# A minibinder for the Trp125 face of an Odoribacter laneus acyltransferase

A tryptophan, Trp125, sits in the middle of the binding site on this acyltransferase from Odoribacter laneus, offering a broad aromatic surface to a 65-residue minibinder. All structures and binding effects described here come from computation, and none should be taken as a laboratory result.

Target sequence: MKHKLLILYCWFIRTVLYFFPDIPIIMKFRGWLYSFVLKQCGRNFQVVHNVIINTPQCFVIGDNVRVGLFVRLNGGQYSECYIKDDVIIGQGTMISASNHEFNGKNYRDKKVTTKYITIINQGSWIGANCSITANSIVPAYSIIGANSCVTRRMENIEGALYGGVPAKFIKKIIIPEND

Starting binder: MSLTKNQIYMIRMMAEVLVEYADDEGKSEIAAEDIEAAYGFFDEEDQEEFAEYFDEFLKEAREAQ

Predicted starting complex, target first:
């Protein structure tokens, strides 16, 4: 089954390169190996040794995306997750690009067929130990403060600091036109 | 290699966040650790440029208080 082969491939990359140091050339090499099973991948994708990528075909990765220690990228078979250019995902953050659905009895037995679209726009910095939930949009040039939970209801103001559970607008950060 | 415009903006955001959290020791320490981890993704030449921008932007953010 194609799904089981993707699990084995991601496990193989993580296992074989686990004990190599987290320096830029090695992190880029991990990213390059993962790119063969992602939906799309830009240049210079950097992945730390203990990152877990599930359902990798869900992910569209831009240029210079950097994923820190203990990050989990949890995709969905029918979903898409865009992580755009120059995004840094802080250590311990989990992206859940799909939801479990209730079947009237439990959440385990229903096959998830809903299409979720999750977007982390360019230039955004996701702080440590955040949760990014399905259908969320992080606006461009924005910061998610550590220990926040981003939901689909978050405001859509670019260049802003957000934080909390659920994450909410805190302040606009002035982005100079020059420099 | 030079830092991109987006990366320079991110460094400014990092400096602004550090100033925003200055009165909360826990938040400021976590932010500092996140910034240090981010710095580690860059090659040595780019790290020097990162540090120069960060110091400049941090000084500006502190003066604007």
């Amino acid at each position: 089954m194609k799904h089981k082969l993707l699990i084995l491939y991601c496990w193989f990359i993580r296992t074989v390169l686990y004990f190599f140091p987290d320096i830029p050339i090695i992190m880029k090499f991990r990213g390059w190996l993962y790119s063969f099973v992602l939906k799309q991948c830009g240049r210079n994708f950097q992945v730390v040794h203990n990152v877990i990528i599930n359902t990798p075909q869900c992910f569209v990765i831009g240029d210079n995306v950097r994923v820190g220690l203990f990050v989990r990228l949890n995709g969905g078979q029918y979903s898409e997750c865009y992580i755009k250019d120059d995004v840094i995902i802080g250590q311990g953050t989990m992206i859940s690009a799909s939801n479990h659905e209730f079947n009237g009895k439990n959440y385990r037995d229903k096959k998830v067929t809903t299409k979720y679209i999750t977007i982390i726009n360019q230039g955004s910095w996701i702080g440590a130990n955040c949760s990014i939930t399905a259908n969320s949009i992080v606006p461009a040039y924005s910061i998610i403060g550590a220990n926040s939970c981003v939901t689909r209801r978050m405001e859509n103001i670019e260049g802003a600091l957000y934080g909390g559970v659920p994450a909410k607008f805190i302040k606009k950060i002035i982005i100079p036109e020059n420099d | 290699m030079s830092l991109t415009k987006n990366q320079i903006y991110m460094i400014r955001m990092m400096a602004e966040v550090l100033v925003e959290y200055a009165d909360d020791e826990g938040k400021s320490e976590i932010a500092a650790e996140d910034i240090e981890a981010a710095y580690g993704f860059f090659d040595e030449e780019d790290q020097e440029e990162f540090a120069e921008y960060f110091d400049e932007f941090l000084k500006e953010a502190r003066e604007a208080q």

At the start, Met10, Met14 and Val17 of the binder's helix 1 lie against the target's Trp125, as do Asp34 and Ile35 of helix 2. Each mutant is compared with the parent, meaning the best design so far.

## The Arg66 side of the site

Phe42→Trp is predicted to bind far more weakly than the parent. The binder's Phe42, in the loop just after helix 2, rests against the target's Arg66, whose long side chain can lie along an aromatic ring. Tryptophan keeps the aromatic character but may be too large for the space. This is only an inference, since the mutant has no reliable binding pose.

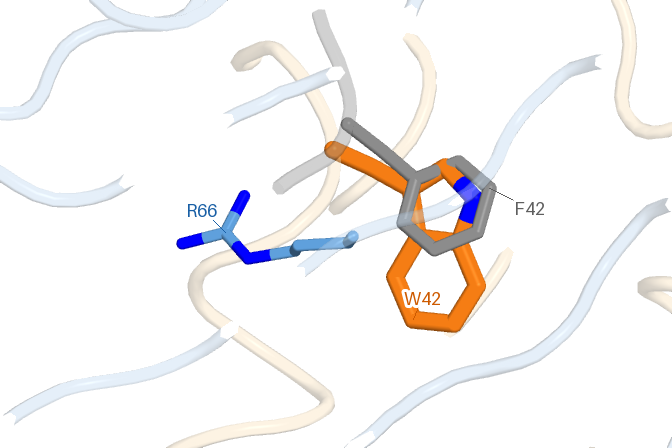
Phe42→Trp beside the target's Arg66, with the old side chain in gray, the new one in orange and target residues in blue. Throughout, dashed lines are the polar contacts of just the one model drawn; the description keeps to bonds found in a majority of the models.

Asn6→Gln with Phe41→Tyr is strongly disfavored by the calculation. In the parent, Asn6 of helix 1 hydrogen-bonds to the target's Asp86 and Tyr141. Phe41 of helix 2 nestles among the target's Met27, Gln46, Val48, Arg66 and Val67, and its backbone bonds to Gln46. A longer amide could overshoot its partners, and an added hydroxyl could crowd the pocket, but the pose is too uncertain to tell which matters.

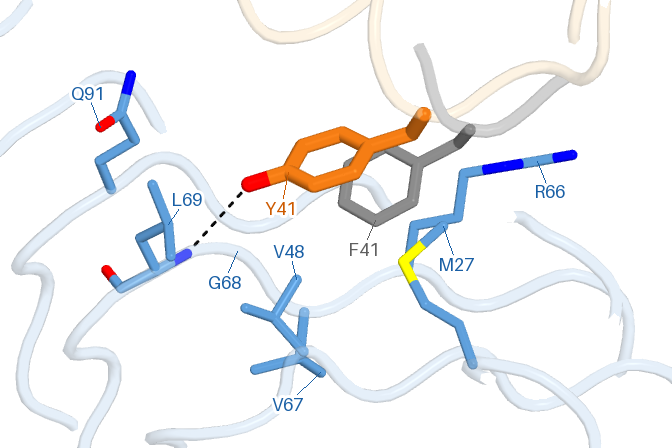
Phe41→Tyr among the target's Met27, Val48, Arg66 and Val67.

Ala38→Asp with Phe42→Leu is expected to reduce affinity sharply. The binder's Ala38, on helix 2, touches the target's Ile88, a poor neighbor for a carboxylate that needs water or polar partners. Leucine also removes the flat ring that lies against the target's Arg66. No dependable complex emerges, and either mutation could be responsible.

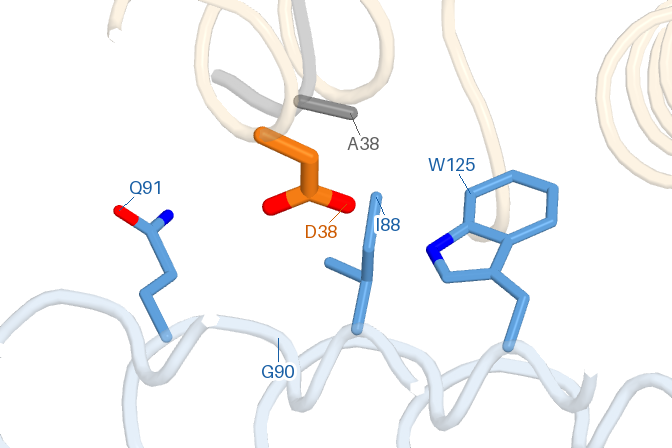
Ala38→Asp near the target's Ile88 and Trp125, with the mutant laid onto the parent's pose.

## Helix 1 and the central surface

Arg12→Gly is predicted to bind about as well as the parent, which is retained. Arg12 of helix 1 only grazes the target's Ile174, and glycine just brushes Ile175. The binder's Phe57 also picks up a contact with Ile175. The arginine side chain seems to contribute little here.

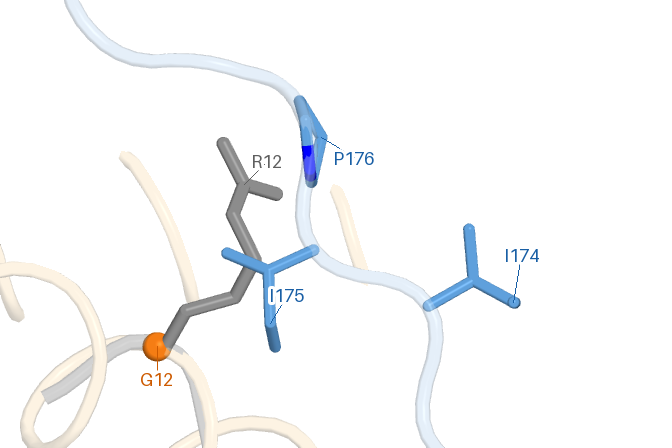
Arg12→Gly near the target's Ile174, Ile175 and Pro176.

Met13→Arg is inferior by the score. The binder's Met13, on helix 1, lies across the target's Tyr141, Ser142 and Ile143. Arginine keeps contact with Tyr141 and Ile143, reaches Ile173, and hydrogen-bonds to the backbone of Gly123 and Tyr141. Elsewhere, the binder's Ile30 settles against the target's Ala146, while Ala38 leaves Ile88. The new hydrogen bonds may not repay the cost of placing a charge on a largely nonpolar surface.

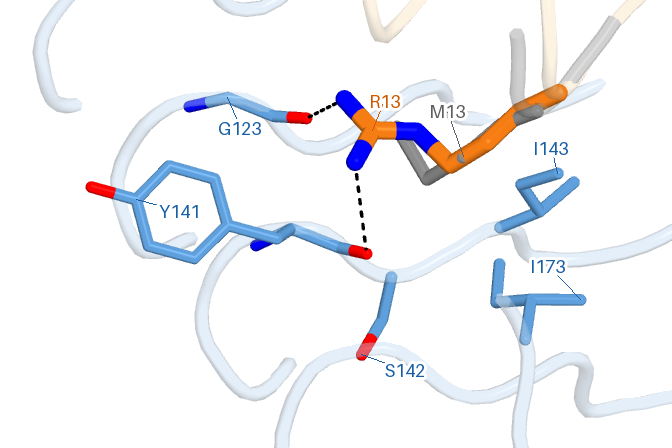
Met13→Arg with the target's Gly123, Tyr141, Ile143 and Ile173.

Met10→His with Glu16→Trp is predicted to bind much worse. In the parent's helix 1, Met10 spans the target's Ile88, Gly123, Ser124 and Trp125, and Glu16 leans on Ile173. Both flexible side chains give way to rigid rings, which may fit less readily. With no trustworthy pose, this mutant alone cannot separate their effects.

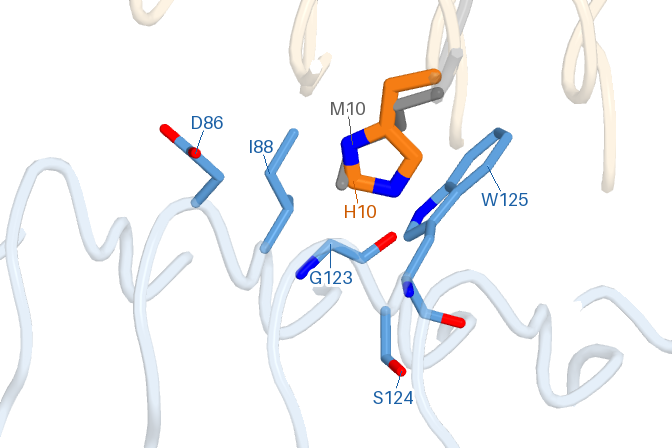
Met10→His beside the target's Asp86, Ile88, Gly123 and Trp125.

Asp34→Tyr is expected to reduce affinity greatly. The binder's Asp34 sits against the target's Trp125 and Ala128 and accepts a hydrogen bond from the Ala128 backbone. Tyrosine removes the carboxylate and adds a bulky ring that probably cannot make the same bond. The model finds no convincing placement for this mutant.

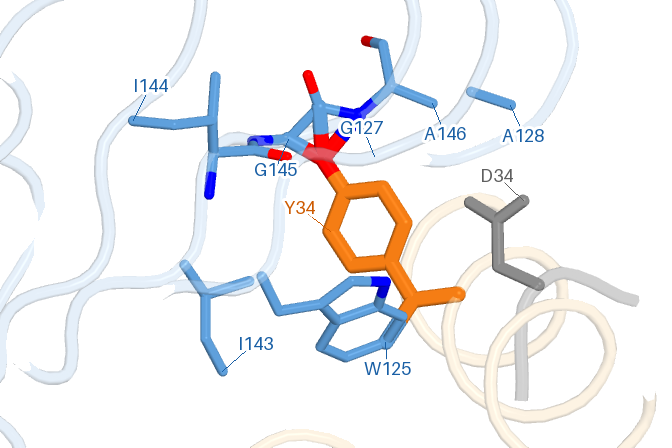
Asp34→Tyr near the target's Trp125, Gly127 and Ala128.

Arg12→Gln is roughly level with the parent by the score and is not carried forward. Glutamine makes fuller contact with the target's Ile174 than arginine does, to no evident benefit. Together with the glycine mutant, this suggests that the binder needs no positive charge at position 12.

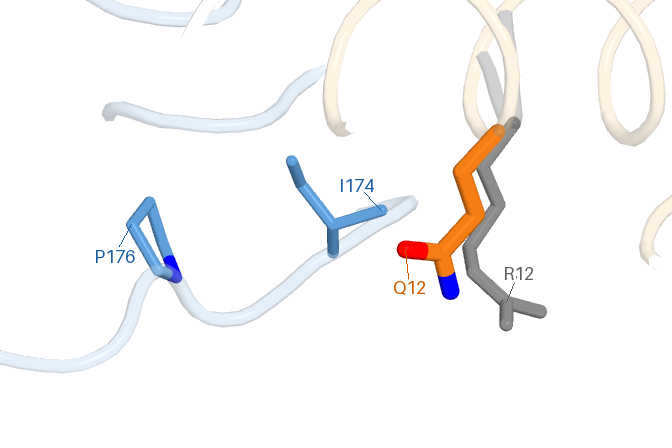
Arg12→Gln beside the target's Ile174 and Pro176.

Lys5→Thr with Arg12→Leu is heavily disfavored by the calculation, and the pose becomes unreliable. Both helix 1 residues are peripheral in the parent, with Lys5 barely reaching the target's Glu177 and Arg12 barely reaching Ile174. Such light contacts do not explain the loss. The mutant sheds two positive charges, but neither mutation is tested alone.

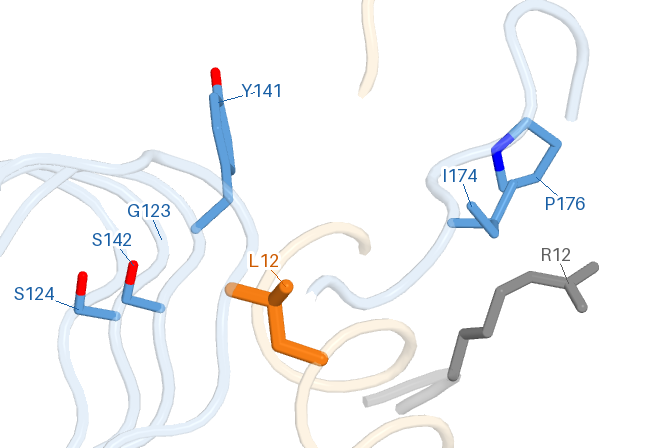
Arg12→Leu laid onto the parent's pose, with the target's Tyr141, Ile174 and Pro176.

Met10→His on its own is predicted to bind far more weakly. Histidine hydrogen-bonds to the backbone of the target's Asp86 and Gly123 and still touches Ile88, but it gives up Ser124 and Trp125. The binder's Tyr9 gains a backbone bond to the target's Tyr141, while Ile35 comes off Trp125 and Ala38 comes off Ile88. Nonpolar coverage of the central surface appears to be worth more than the added polar bonds. This mutation could by itself account for the earlier result with Glu16→Trp.

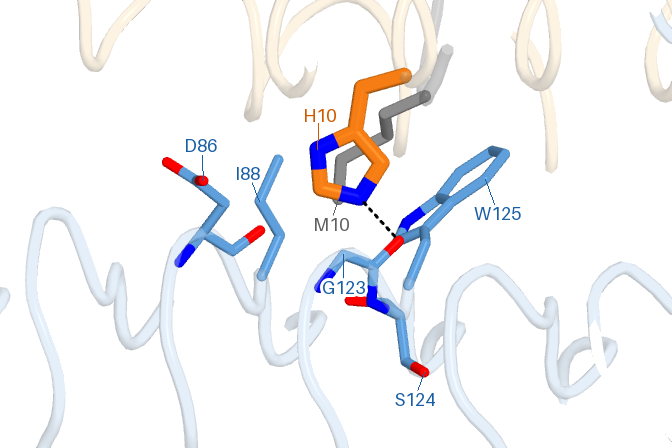
Met10→His with the target's Asp86, Ile88, Gly123, Ser124 and Trp125.

Lys5→Asp with Asn6→Lys is far inferior by the score and yields no credible pose. Aspartate puts a negative charge near the target's Glu177. Lysine might seem a good partner for the target's Asp86, but it cannot reproduce the compact amide with which Asn6 links Asp86 and Tyr141. Either change could contribute.

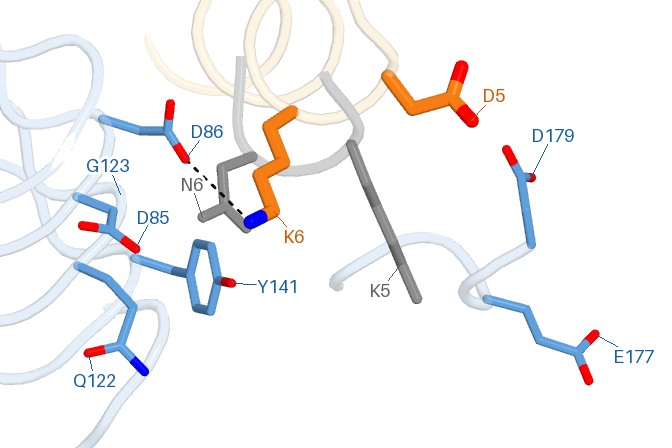
Lys5→Asp and Asn6→Lys near the target's Asp86, Tyr141 and Glu177.

## Around Ala128, Asn147 and Lys171

Ile30→Glu is predicted to bind more tightly and becomes the new parent. Ile30, on the binder's helix 2, only skims the target's Ala128, Ala146 and Asn147. Glutamate lies against Ala146 and hydrogen-bonds to Asn147, although the binder's Met13 loses its contact with Ser142. A long polar side chain probably suits this edge because its stem can touch the alanine while its tip meets the amide.

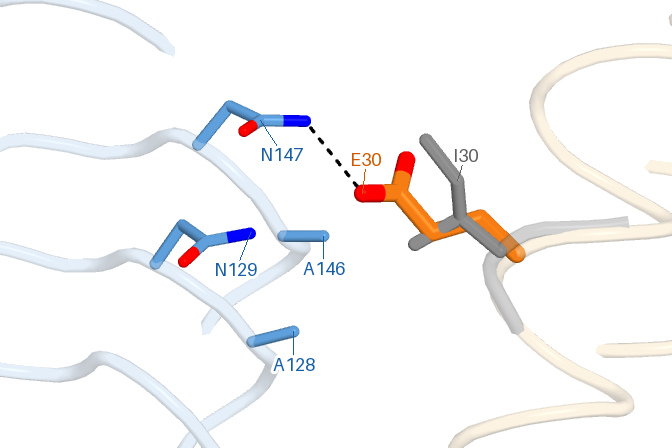
Ile30→Glu with the target's Ala128, Ala146 and Asn147.

Glu20→Tyr with Asp34→Glu is expected to enhance affinity, and both mutations join Glu30 in the parent. On helix 1, Glu20 forms a salt bridge with the target's Lys171. Tyrosine trades that for packing against Leu161, Ile170 and Lys171, a patch with plenty of hydrocarbon for a ring to cover. On helix 2, Glu34 preserves the contacts with the target's Trp125 and Ala128, including the backbone hydrogen bond, and adds Gly127. Both changes are plausible contributors, and the credit cannot be divided.

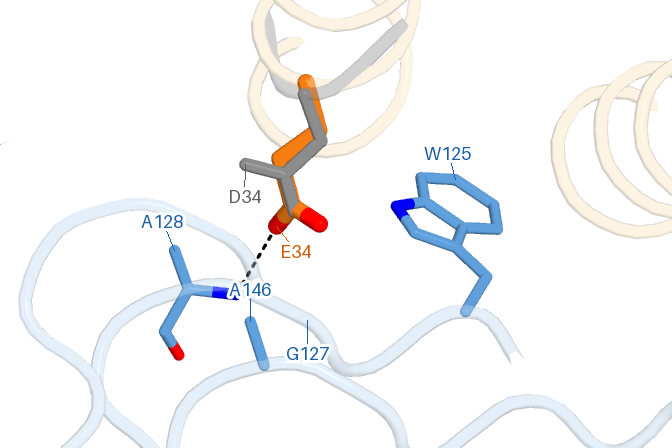
Asp34→Glu against the target's Trp125, Gly127 and Ala128.

Glu34→Thr is predicted to bind much worse than this parent. Threonine still touches the target's Trp125 but loses Gly127, Ala128 and the backbone hydrogen bond. The four side chains seen at binder position 34 suggest a common explanation: aspartate and glutamate deliver a carboxylate to the Ala128 backbone, which neither the short threonine nor the bulky tyrosine seems able to replace.

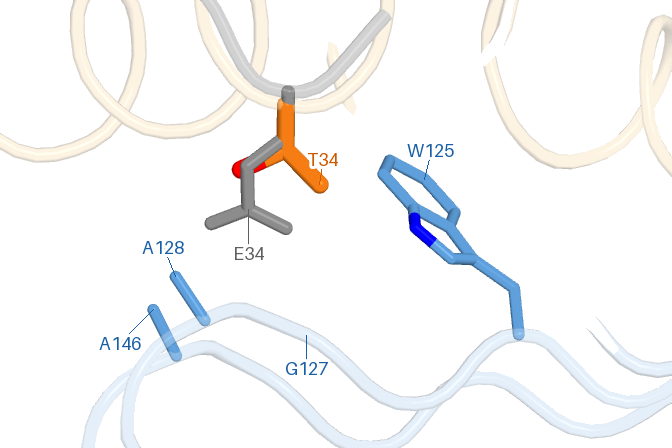
Glu34→Thr near the target's Trp125, Gly127 and Ala128.

## Asp86 and the rim of the interface

Gln7→Glu is favored by the calculation and is carried forward. The binder's Gln7, early in helix 1, rests against the target's Asp86. Glutamate keeps that contact and forms a salt bridge with the target's Arg66. It also brings a negative charge close to Asp86, but the attraction to arginine apparently outweighs the repulsion.

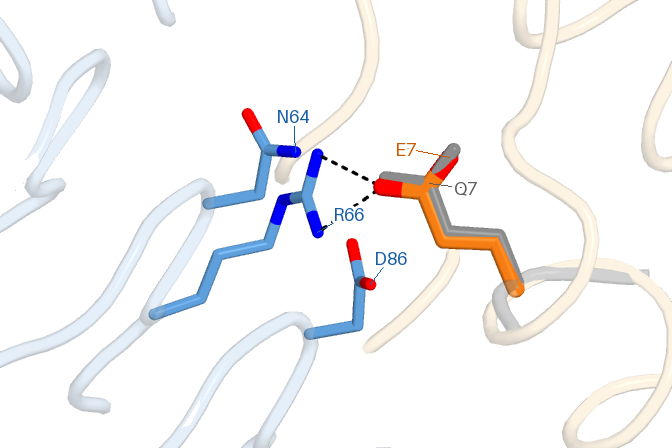
Gln7→Glu with the target's Asn64, Arg66 and Asp86.

Arg12→Ala with Gly40→Leu is expected to reduce affinity severely, with no well-defined pose. In this parent, Arg12 lies against the target's Ile174, and Gly40 of helix 2 only just meets Pro24 and Met27. Leucine may crowd that approach and disturb the neighboring Phe41. The earlier tolerance of glycine at position 12 points toward Gly40→Leu, though that result comes from a different parent and does not settle the matter.

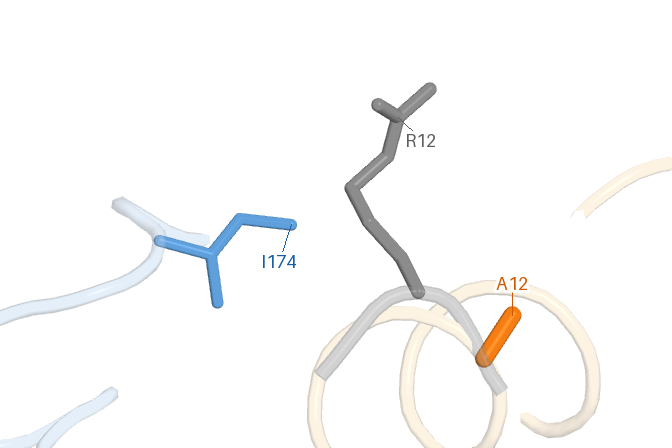
Arg12→Ala beside the target's Ile174, with the mutant laid onto the parent's pose.

Thr4→Ser with Ala31→Lys is predicted to bind more weakly, so the parent stays. Thr4, in the loop before helix 1, hydrogen-bonds to the target's Asp86, whereas serine hardly touches it. On helix 2, Ala31 grazes the target's Trp125, and lysine adds only glancing contact with Gly145 and Ala146. The binder's Tyr9 gains the target's Ile175, and Arg12 shifts from Ile174 to Pro176. The lost hydrogen bond is a plausible cause, but the lysine may also play a part.

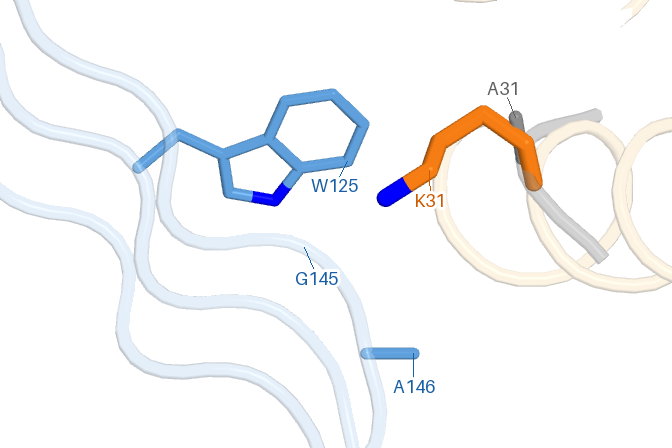
Ala31→Lys near the target's Trp125, Gly145 and Ala146.

## The final design

The best design carries Gln7→Glu, Glu20→Tyr, Ile30→Glu and Asp34→Glu. It is predicted to bind far better than the starting binder, and its interface is modelled with confidence.

Final binder: MSLTKNEIYMIRMMAEVLVYYADDEGKSEEAAEEIEAAYGFFDEEDQEEFAEYFDEFLKEAREAQ

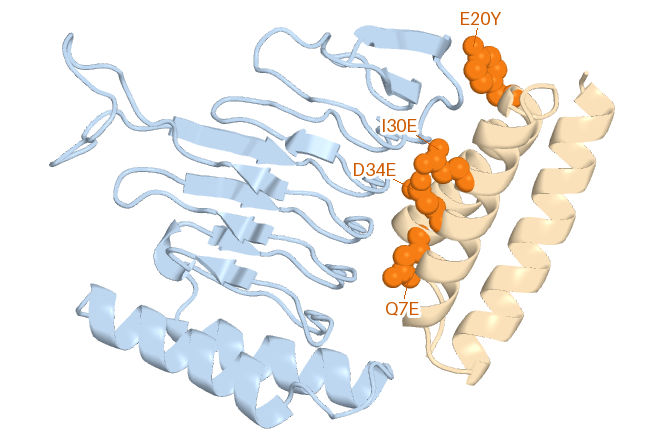
The final complex, with the target in pale blue, the binder in pale orange and the side chains that differ from the start as orange spheres.

## What this target wants from a binder

The predictions favor a nonpolar center. The binder's Met10, Met14 and Ile35 cover the target's Trp125, while Met13 and Val17 cover Ile143. Histidine at position 10 and arginine at 13 are disfavored despite their new hydrogen bonds. Aromatic rings flank this center: the binder's Phe41 and Phe42 by the target's Arg66, Tyr9 by Tyr141, and Tyr20 by Leu161 and Ile170. Tyr20 is supported only in combination with Glu34.

Around the center, the calculation favors carboxylates with specific target partners: position 34 with the Ala128 backbone, 30 with Asn147, and 7 with Arg66. The best design also keeps Thr4 and Asn6 bonded to the target's Asp86, and Asp43 paired with Lys28.

The predictions argue against losing the carboxylate at binder position 34 or enlarging Phe42 to tryptophan. Changes at positions 4, 5, 6, 16, 31, 38, 40 and 41 appear only in disfavored pairs, so they call for caution without being individually ruled out. Position 12 accepts glycine or glutamine with little predicted change.